# Shaping a minibinder for a YugN-like family protein

A tryptophan on a β-strand stands out in this site on a YugN-like family protein. Around it lie a second tryptophan, several charged side chains, and a stretch of phenylalanine, proline, histidine and glycine.

Target sequence: MIFENTGLVGLQSDLLYLDESAEKAGFIRWQWEYYRATYDCKIEDSAGGGDYFLRVNTRAVEGKLEKPDAVLAIEAVYLGKATFPHGLEYESSVPQTVLNTAGERILELKRLLEA

Starting 75-residue minibinder: MRKKFEIELKDGSGTVVTVLEVFGKLVIANRNEELDDSQLALFKDAEEAFDTYREYLDDENFERFKRAIEEFLAQ

Modelled complex:
Amino acid sequence: MIFENTGLVGLQSDLLYLDESAEKAGFIRWQWEYYRATYDCKIEDSAGGGDYFLRVNTRAVEGKLEKPDAVLAIEAVYLGKATFPHGLEYESSVPQTVLNTAGERILELKRLLEA
Amino acid sequence: MRKKFEIELKDGSGTVVTVLEVFGKLVIANRNEELDDSQLALFKDAEEAFDTYREYLDDENFERFKRAIEEFLAQ
Repeated sequence: MIFENTGLVGLQSDLLYLDESAEKAGFIRWQWEYYRATYDCKIEDSAGGGDYFLRVNTRAVEGKLEKPDAVLAIEAVYLGKATFPHGLEYESSVPQTVLNTAGERILELKRLLEA
Repeated sequence: MRKKFEIELKDGSGTVVTVLEVFGKLVIANRNEELDDSQLALFKDAEEAFDTYREYLDDENFERFKRAIEEFLAQ
């Protein structure tokens, strides 16, 4: 699913601070190009419904990702179900416990980026 | 994002497993560029990673995958 109205989309940060903030909120940055980075947070459904990833996509608005002072803007926030070994799918309904956890991680990241 | 190892899964899907170093940390992920499809693969340890990917890689490619991870961990 796509998270809209999270207050994250449009926030900007330099790469170093964004990496630090995302890590504190439980995210890992792994995808990148010169101008894009993906931050993923794994959320397990303890009721056995599988694994989910809260995905924050970013784009460089200043500089390139090879530099810690590049400025990134958050473009989108997704919550997808893992279909290992393949990617995420976004069509399944998301359990409420997973939604609650995702909300907590979003709020923590937002708090850190607005501090 | 300094070191990169990629190998196609043996299922013919076009999905590759990628082993990366990101800020000194080992990252494993699956990616299919044609489908714009990707997933981070998180494991407790290297043994779990090997057990998971054994069925998706042929013998030669599994040994390459294993070696890439072992070399990173030995640094």

Nobody measured binding here, so every structure and outcome is a computed prediction. Each variant is built from the baseline, the best design so far, and compared with it. All changes are in the binder.

## 1. What does p.Leu40His/p.Tyr53Ala do?

Predicted binding is far weaker. In the baseline, the binder's Leu40 on strand 4 rests against target Ile28, Trp30, Asp40 and Phe53, while its helical Tyr53 meets target Phe84. The variant cannot be placed confidently on the target. Lost hydrophobic packing is a plausible cause, but neither change can be singled out.

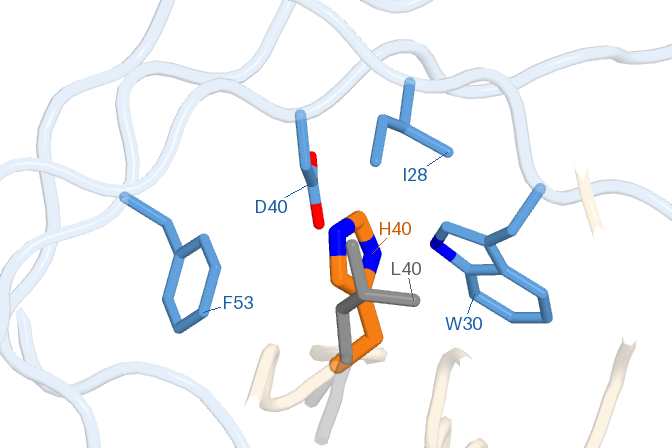
The p.Leu40His change, with the old side chain gray, the new one orange, and target Ile28, Trp30, Asp40 and Phe53 blue. Each close-up shows one of several predicted models, with close polar atoms joined by dashes; some don't hold up in repeat predictions, and the text doesn't count them.

## 2. How does p.Asp37Asn fare?

Predicted affinity rises, and this variant becomes the baseline. The strand 4 residue still lies against target Gly87 and now hydrogen-bonds to the backbone of target Leu88. Asparagine's amide can donate a hydrogen bond where charged aspartate cannot, which may explain the gain.

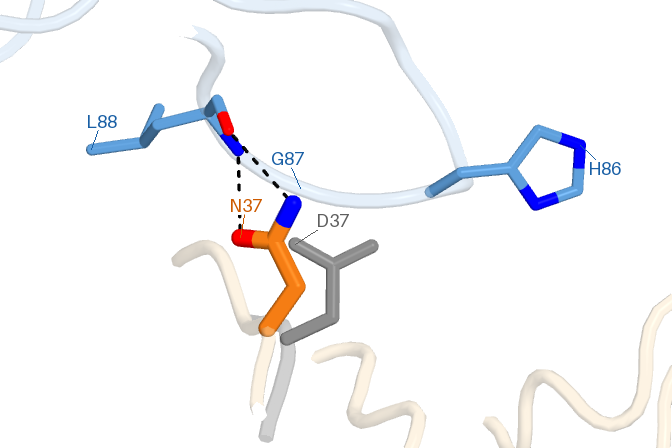
The p.Asp37Asn change beside target His86, Gly87 and Leu88.

## 3. What follows from p.Asp11Asn/p.Ser38Phe?

The variant ranks far lower. Binder Asp11, in a loop, only grazes target His86, whereas binder Ser38 on strand 4 touches target Trp30 and hydrogen-bonds to target Arg55. No reliable binding arrangement emerges after the changes, so new contacts cannot explain the drop.

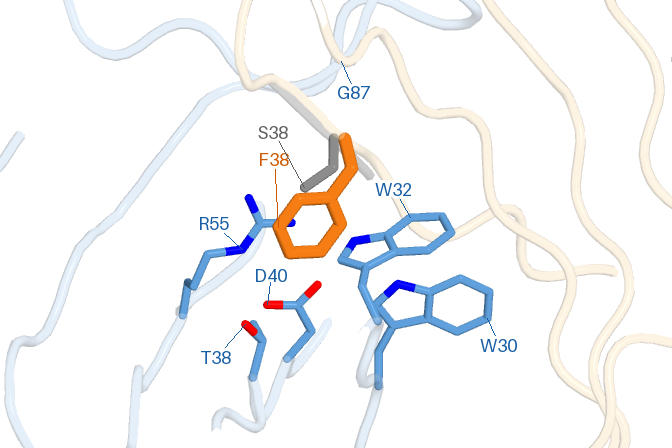
The p.Ser38Phe change with target Trp30, Trp32 and Arg55.

## 4. Where does p.Asn37Phe rank?

It ranks lower. The ring lies against target His86 and Gly87 but cannot reproduce asparagine's hydrogen bond to the target's Leu88 backbone. That polar link seems more valuable here than added hydrophobic surface.

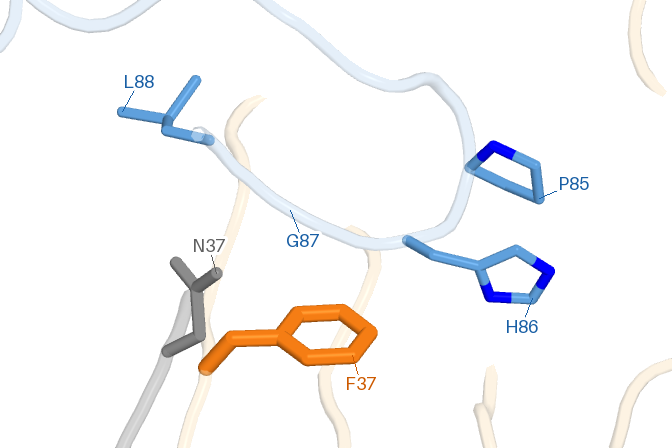
The p.Asn37Phe change near target His86, Gly87 and Leu88.

## 5. What is the effect of p.Gln39Met?

Predicted binding is stronger, so Met39 joins Asn37 in the baseline. On strand 4, glutamine hydrogen-bonds to the target backbone at Phe84, His86 and Gly87. Methionine gives up those bonds and lies along the target from Phe84 to Gly87, while binder Phe43 gains contact with target Phe84. A flexible, nonpolar chain apparently suits this surface better.

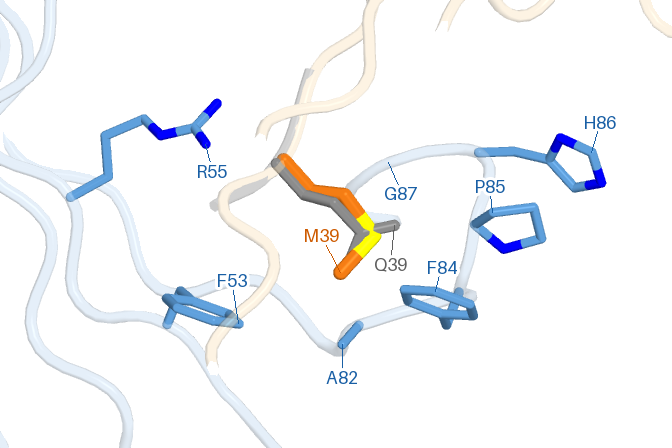
The p.Gln39Met change alongside target Phe84, Pro85, His86 and Gly87.

## 6. How does p.Ser13His compare?

It is a poorer predicted binder. The loop serine hardly reaches target His86, whereas histidine settles against it. However, binder Thr15 and Met39 stop packing there, suggesting that the new ring displaces more useful contacts.

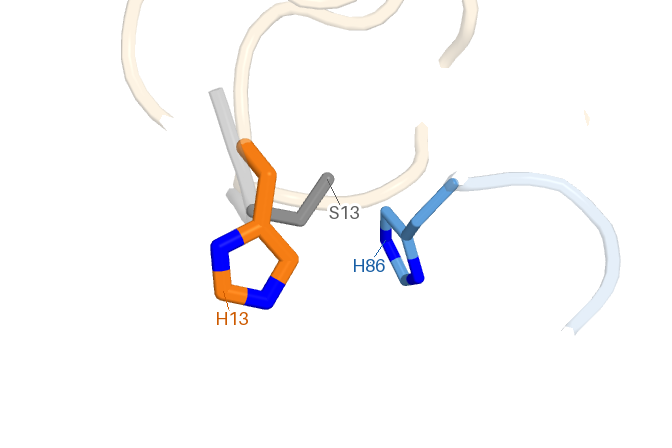
The p.Ser13His change next to target His86.

## 7. What does p.Ser38Phe do alone?

Predicted affinity falls. The backbone hydrogen bond to target Arg55 survives, and the ring touches target Trp30, Trp32, Thr38 and Arg55. Binder Met1 and Thr18 lose contact with target Trp32, so the added bulk may disturb the surrounding fit.

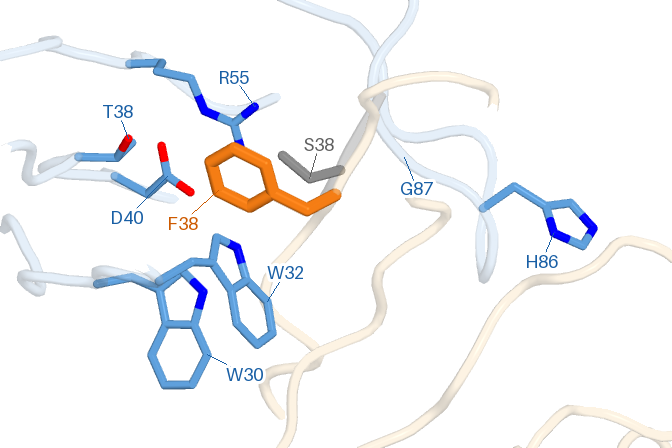
The p.Ser38Phe change among target Trp30, Trp32, Thr38 and Arg55.

## 8. What happens with p.Thr15Leu/p.Asn37Glu?

The pair is expected to reduce affinity sharply. The binder's loop residue Thr15 hydrogen-bonds to target His86, and its Asn37 to the target's Leu88 backbone. Both links disappear, leaving leucine just brushing target Pro85 and glutamate skimming target His86. Either loss could contribute.

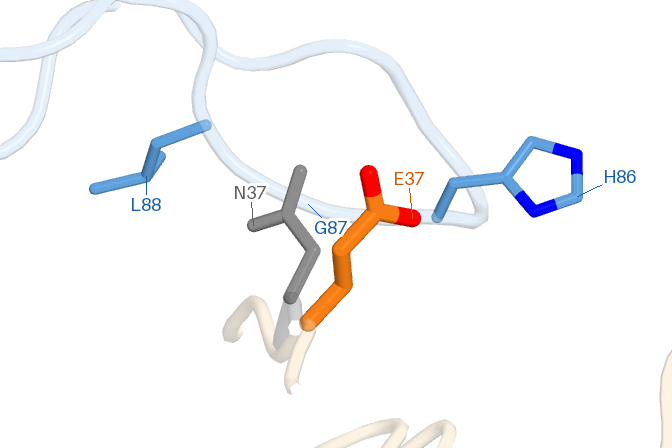
The p.Asn37Glu change near target His86, Gly87 and Leu88.

## 9. How does p.Val16Lys/p.Phe23Asn fare?

This is a better predicted binder, and both changes enter the baseline. Position 16, on strand 2, has no lasting target contact before or after. The binder's loop residue Phe23 leans on target Leu15 and Arg29, while asparagine only grazes target Asp19, Arg29 and Glu66. Binder Met1 gains a backbone hydrogen bond to target Glu66. A polar residue may suit these charged surroundings, though neither change is tested alone.

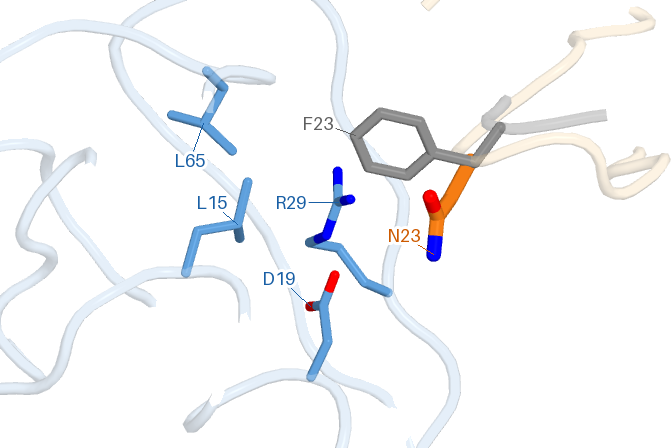
The p.Phe23Asn change with target Leu15, Asp19 and Arg29.

## 10. What comes of p.Thr18Leu/p.Asn30Ile?

Predicted binding is much weaker. Position 18, on strand 2, keeps touching target Trp32. On strand 3, isoleucine spreads across the target from Phe84 to Gly87 but lacks asparagine's hydrogen bond to the target's Pro85 backbone. Binder Thr15 also loses its bond to target His86. Extra packing may not repay these polar losses.

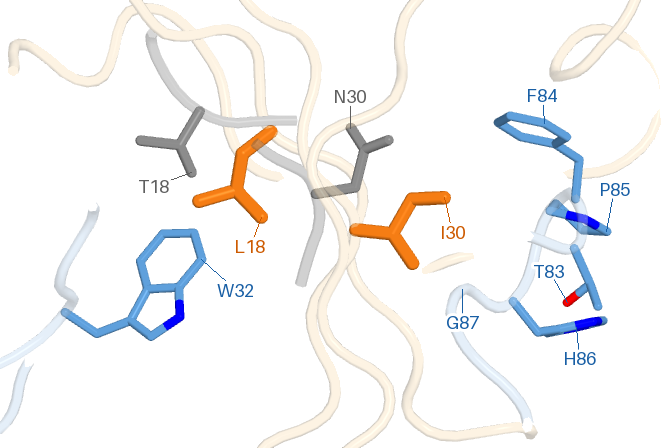
The p.Thr18Leu/p.Asn30Ile changes with target Trp32, Phe84, Pro85 and His86.

## 11. Where does p.Ser38Ile/p.Tyr56Trp rank?

It ranks far lower. Isoleucine keeps the backbone bond to target Arg55 and reaches target Trp32 as well as Trp30. In the binder's helix, position 56 shifts from target Phe84 and Pro85 to Pro85 and His86. Binder Val27 and Ala29 lose contact with target Trp30, hinting that one or both larger residues disturb how strand 3 sits.

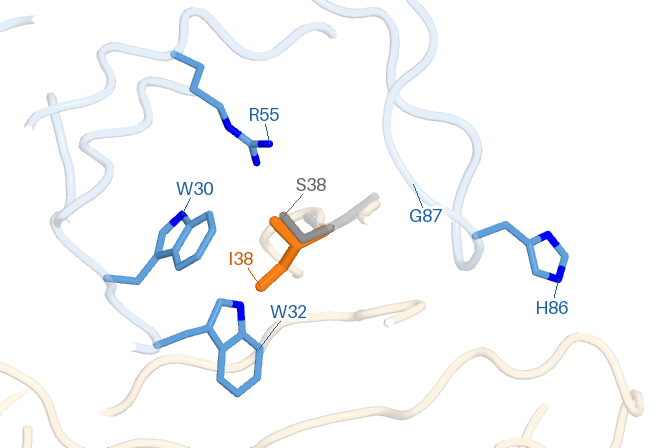
The p.Ser38Ile change beside target Trp30, Trp32 and Arg55.

## 12. What is the effect of p.Thr18Phe?

It is expected to reduce affinity. Both side chains touch target Trp32, and binder Met39 even gains contact with target Ala82 and Leu88. The contacts leave this decline unexplained.

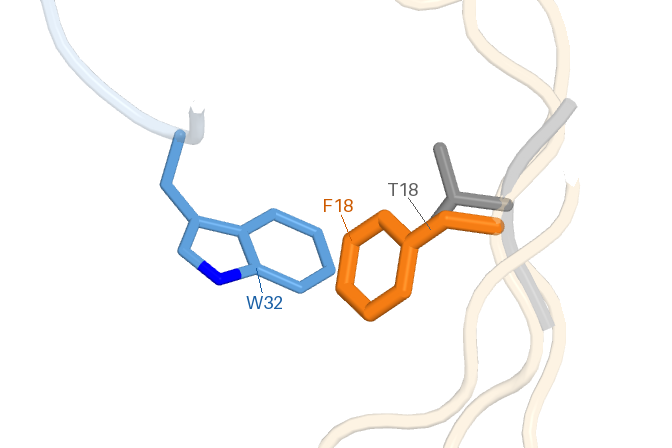
The p.Thr18Phe change next to target Trp32.

## 13. How does p.Thr18Val/p.Met39Phe compare?

Predicted affinity falls steeply. Valine preserves the contact with target Trp32. Phenylalanine reaches target Phe53, Ala82 and Leu88 but leaves Pro85 and His86, and binder Phe43 parts from target Phe84. A rigid ring may follow this surface less well than methionine, although losing threonine's hydroxyl could also matter.

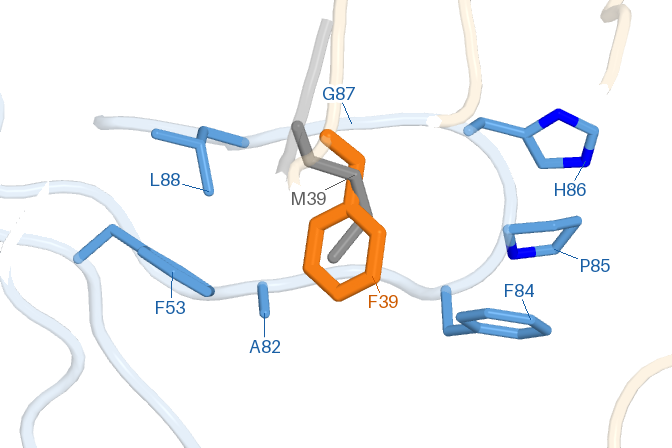
The p.Met39Phe change among target Phe53, Ala82, Phe84 and Leu88.

## 14. What does p.Val19Leu/p.Val27Lys do?

Predicted binding is essentially unchanged, and the baseline stays. Position 19, on strand 2, makes no consistent target contact with either residue. On strand 3, valine rests on target Trp30, while lysine merely skims target Ile28 and Arg29. That valine contact appears dispensable, at least in this pairing.

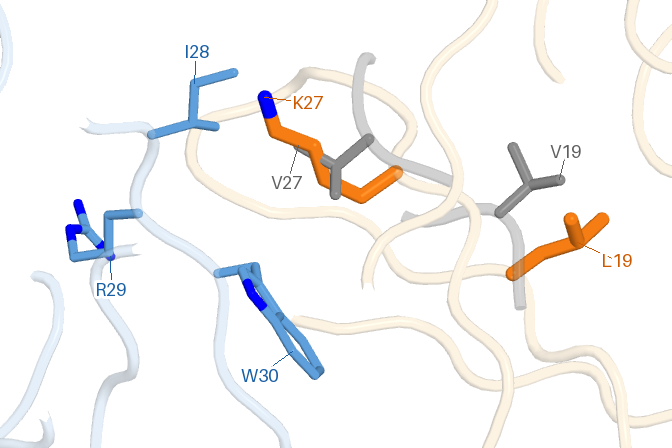
The p.Val19Leu/p.Val27Lys changes with target Ile28, Arg29 and Trp30.

## 15. What happens with p.Asn30Leu/p.Arg31Val?

The result is a much poorer predicted binder. Leucine touches target Phe84 and Pro85 without asparagine's bond to the Pro85 backbone, and its strand 3 neighbour switches from target Trp32 to Trp30. As in variant 10, losing that bond accompanies a large drop, but a second change again clouds the cause.

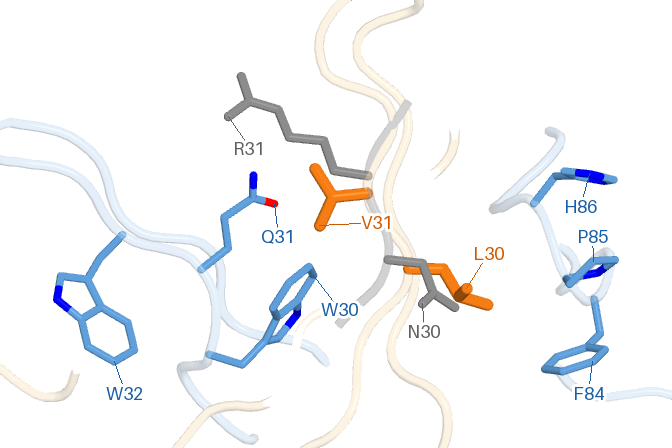
The p.Asn30Leu/p.Arg31Val changes near target Trp30, Trp32, Phe84 and Pro85.

## 16. How does p.Leu40Asn fare?

Predicted binding is far weaker. Leucine spans target Ile28, Trp30 and Phe53, whereas asparagine retains only Trp30. The side chains are similar in size, so the likely problem is placing a polar amide against a hydrophobic patch.

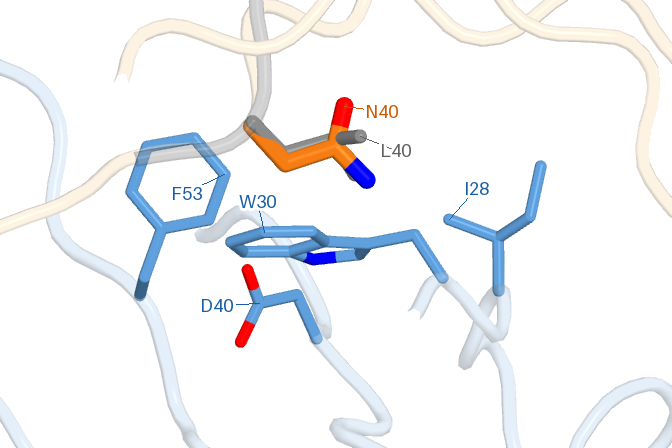
The p.Leu40Asn change with target Ile28, Trp30, Asp40 and Phe53.

## The resulting design and what the target wants

The best design is variant 9, carrying p.Val16Lys/p.Phe23Asn/p.Asp37Asn/p.Gln39Met. It ranks far higher than the start, and its interface is confidently predicted.

Final sequence: MRKKFEIELKDGSGTKVTVLEVNGKLVIANRNEELDNSMLALFKDAEEAFDTYREYLDDENFERFKRAIEEFLAQ

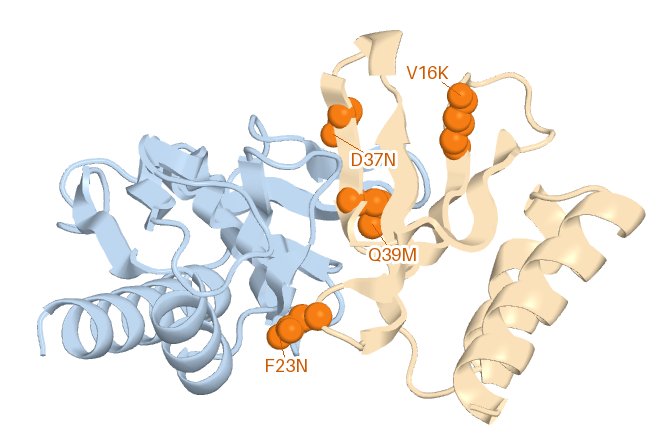
The whole final complex, with the target pale blue, the binder pale orange, and side chains that differ from the start as orange spheres.

The predictions favor a specific pattern along binder strand 4: asparagine at 37 to bond with the target's Leu88 backbone, small serine at 38 beside target Trp30 and Arg55, flexible methionine at 39 along target Phe84 to Gly87, and hydrophobic leucine at 40 against target Ile28, Trp30 and Phe53.

With less certainty, because the evidence comes from paired changes, they favor keeping the hydrogen bonds of binder Thr15 and Asn30, and the rings of binder Tyr53 and Tyr56 on target Phe84. They disfavor polar residues at binder position 40 and aromatic replacements at 13, 18, 37 and 38, even where the larger side chain touches more of the target.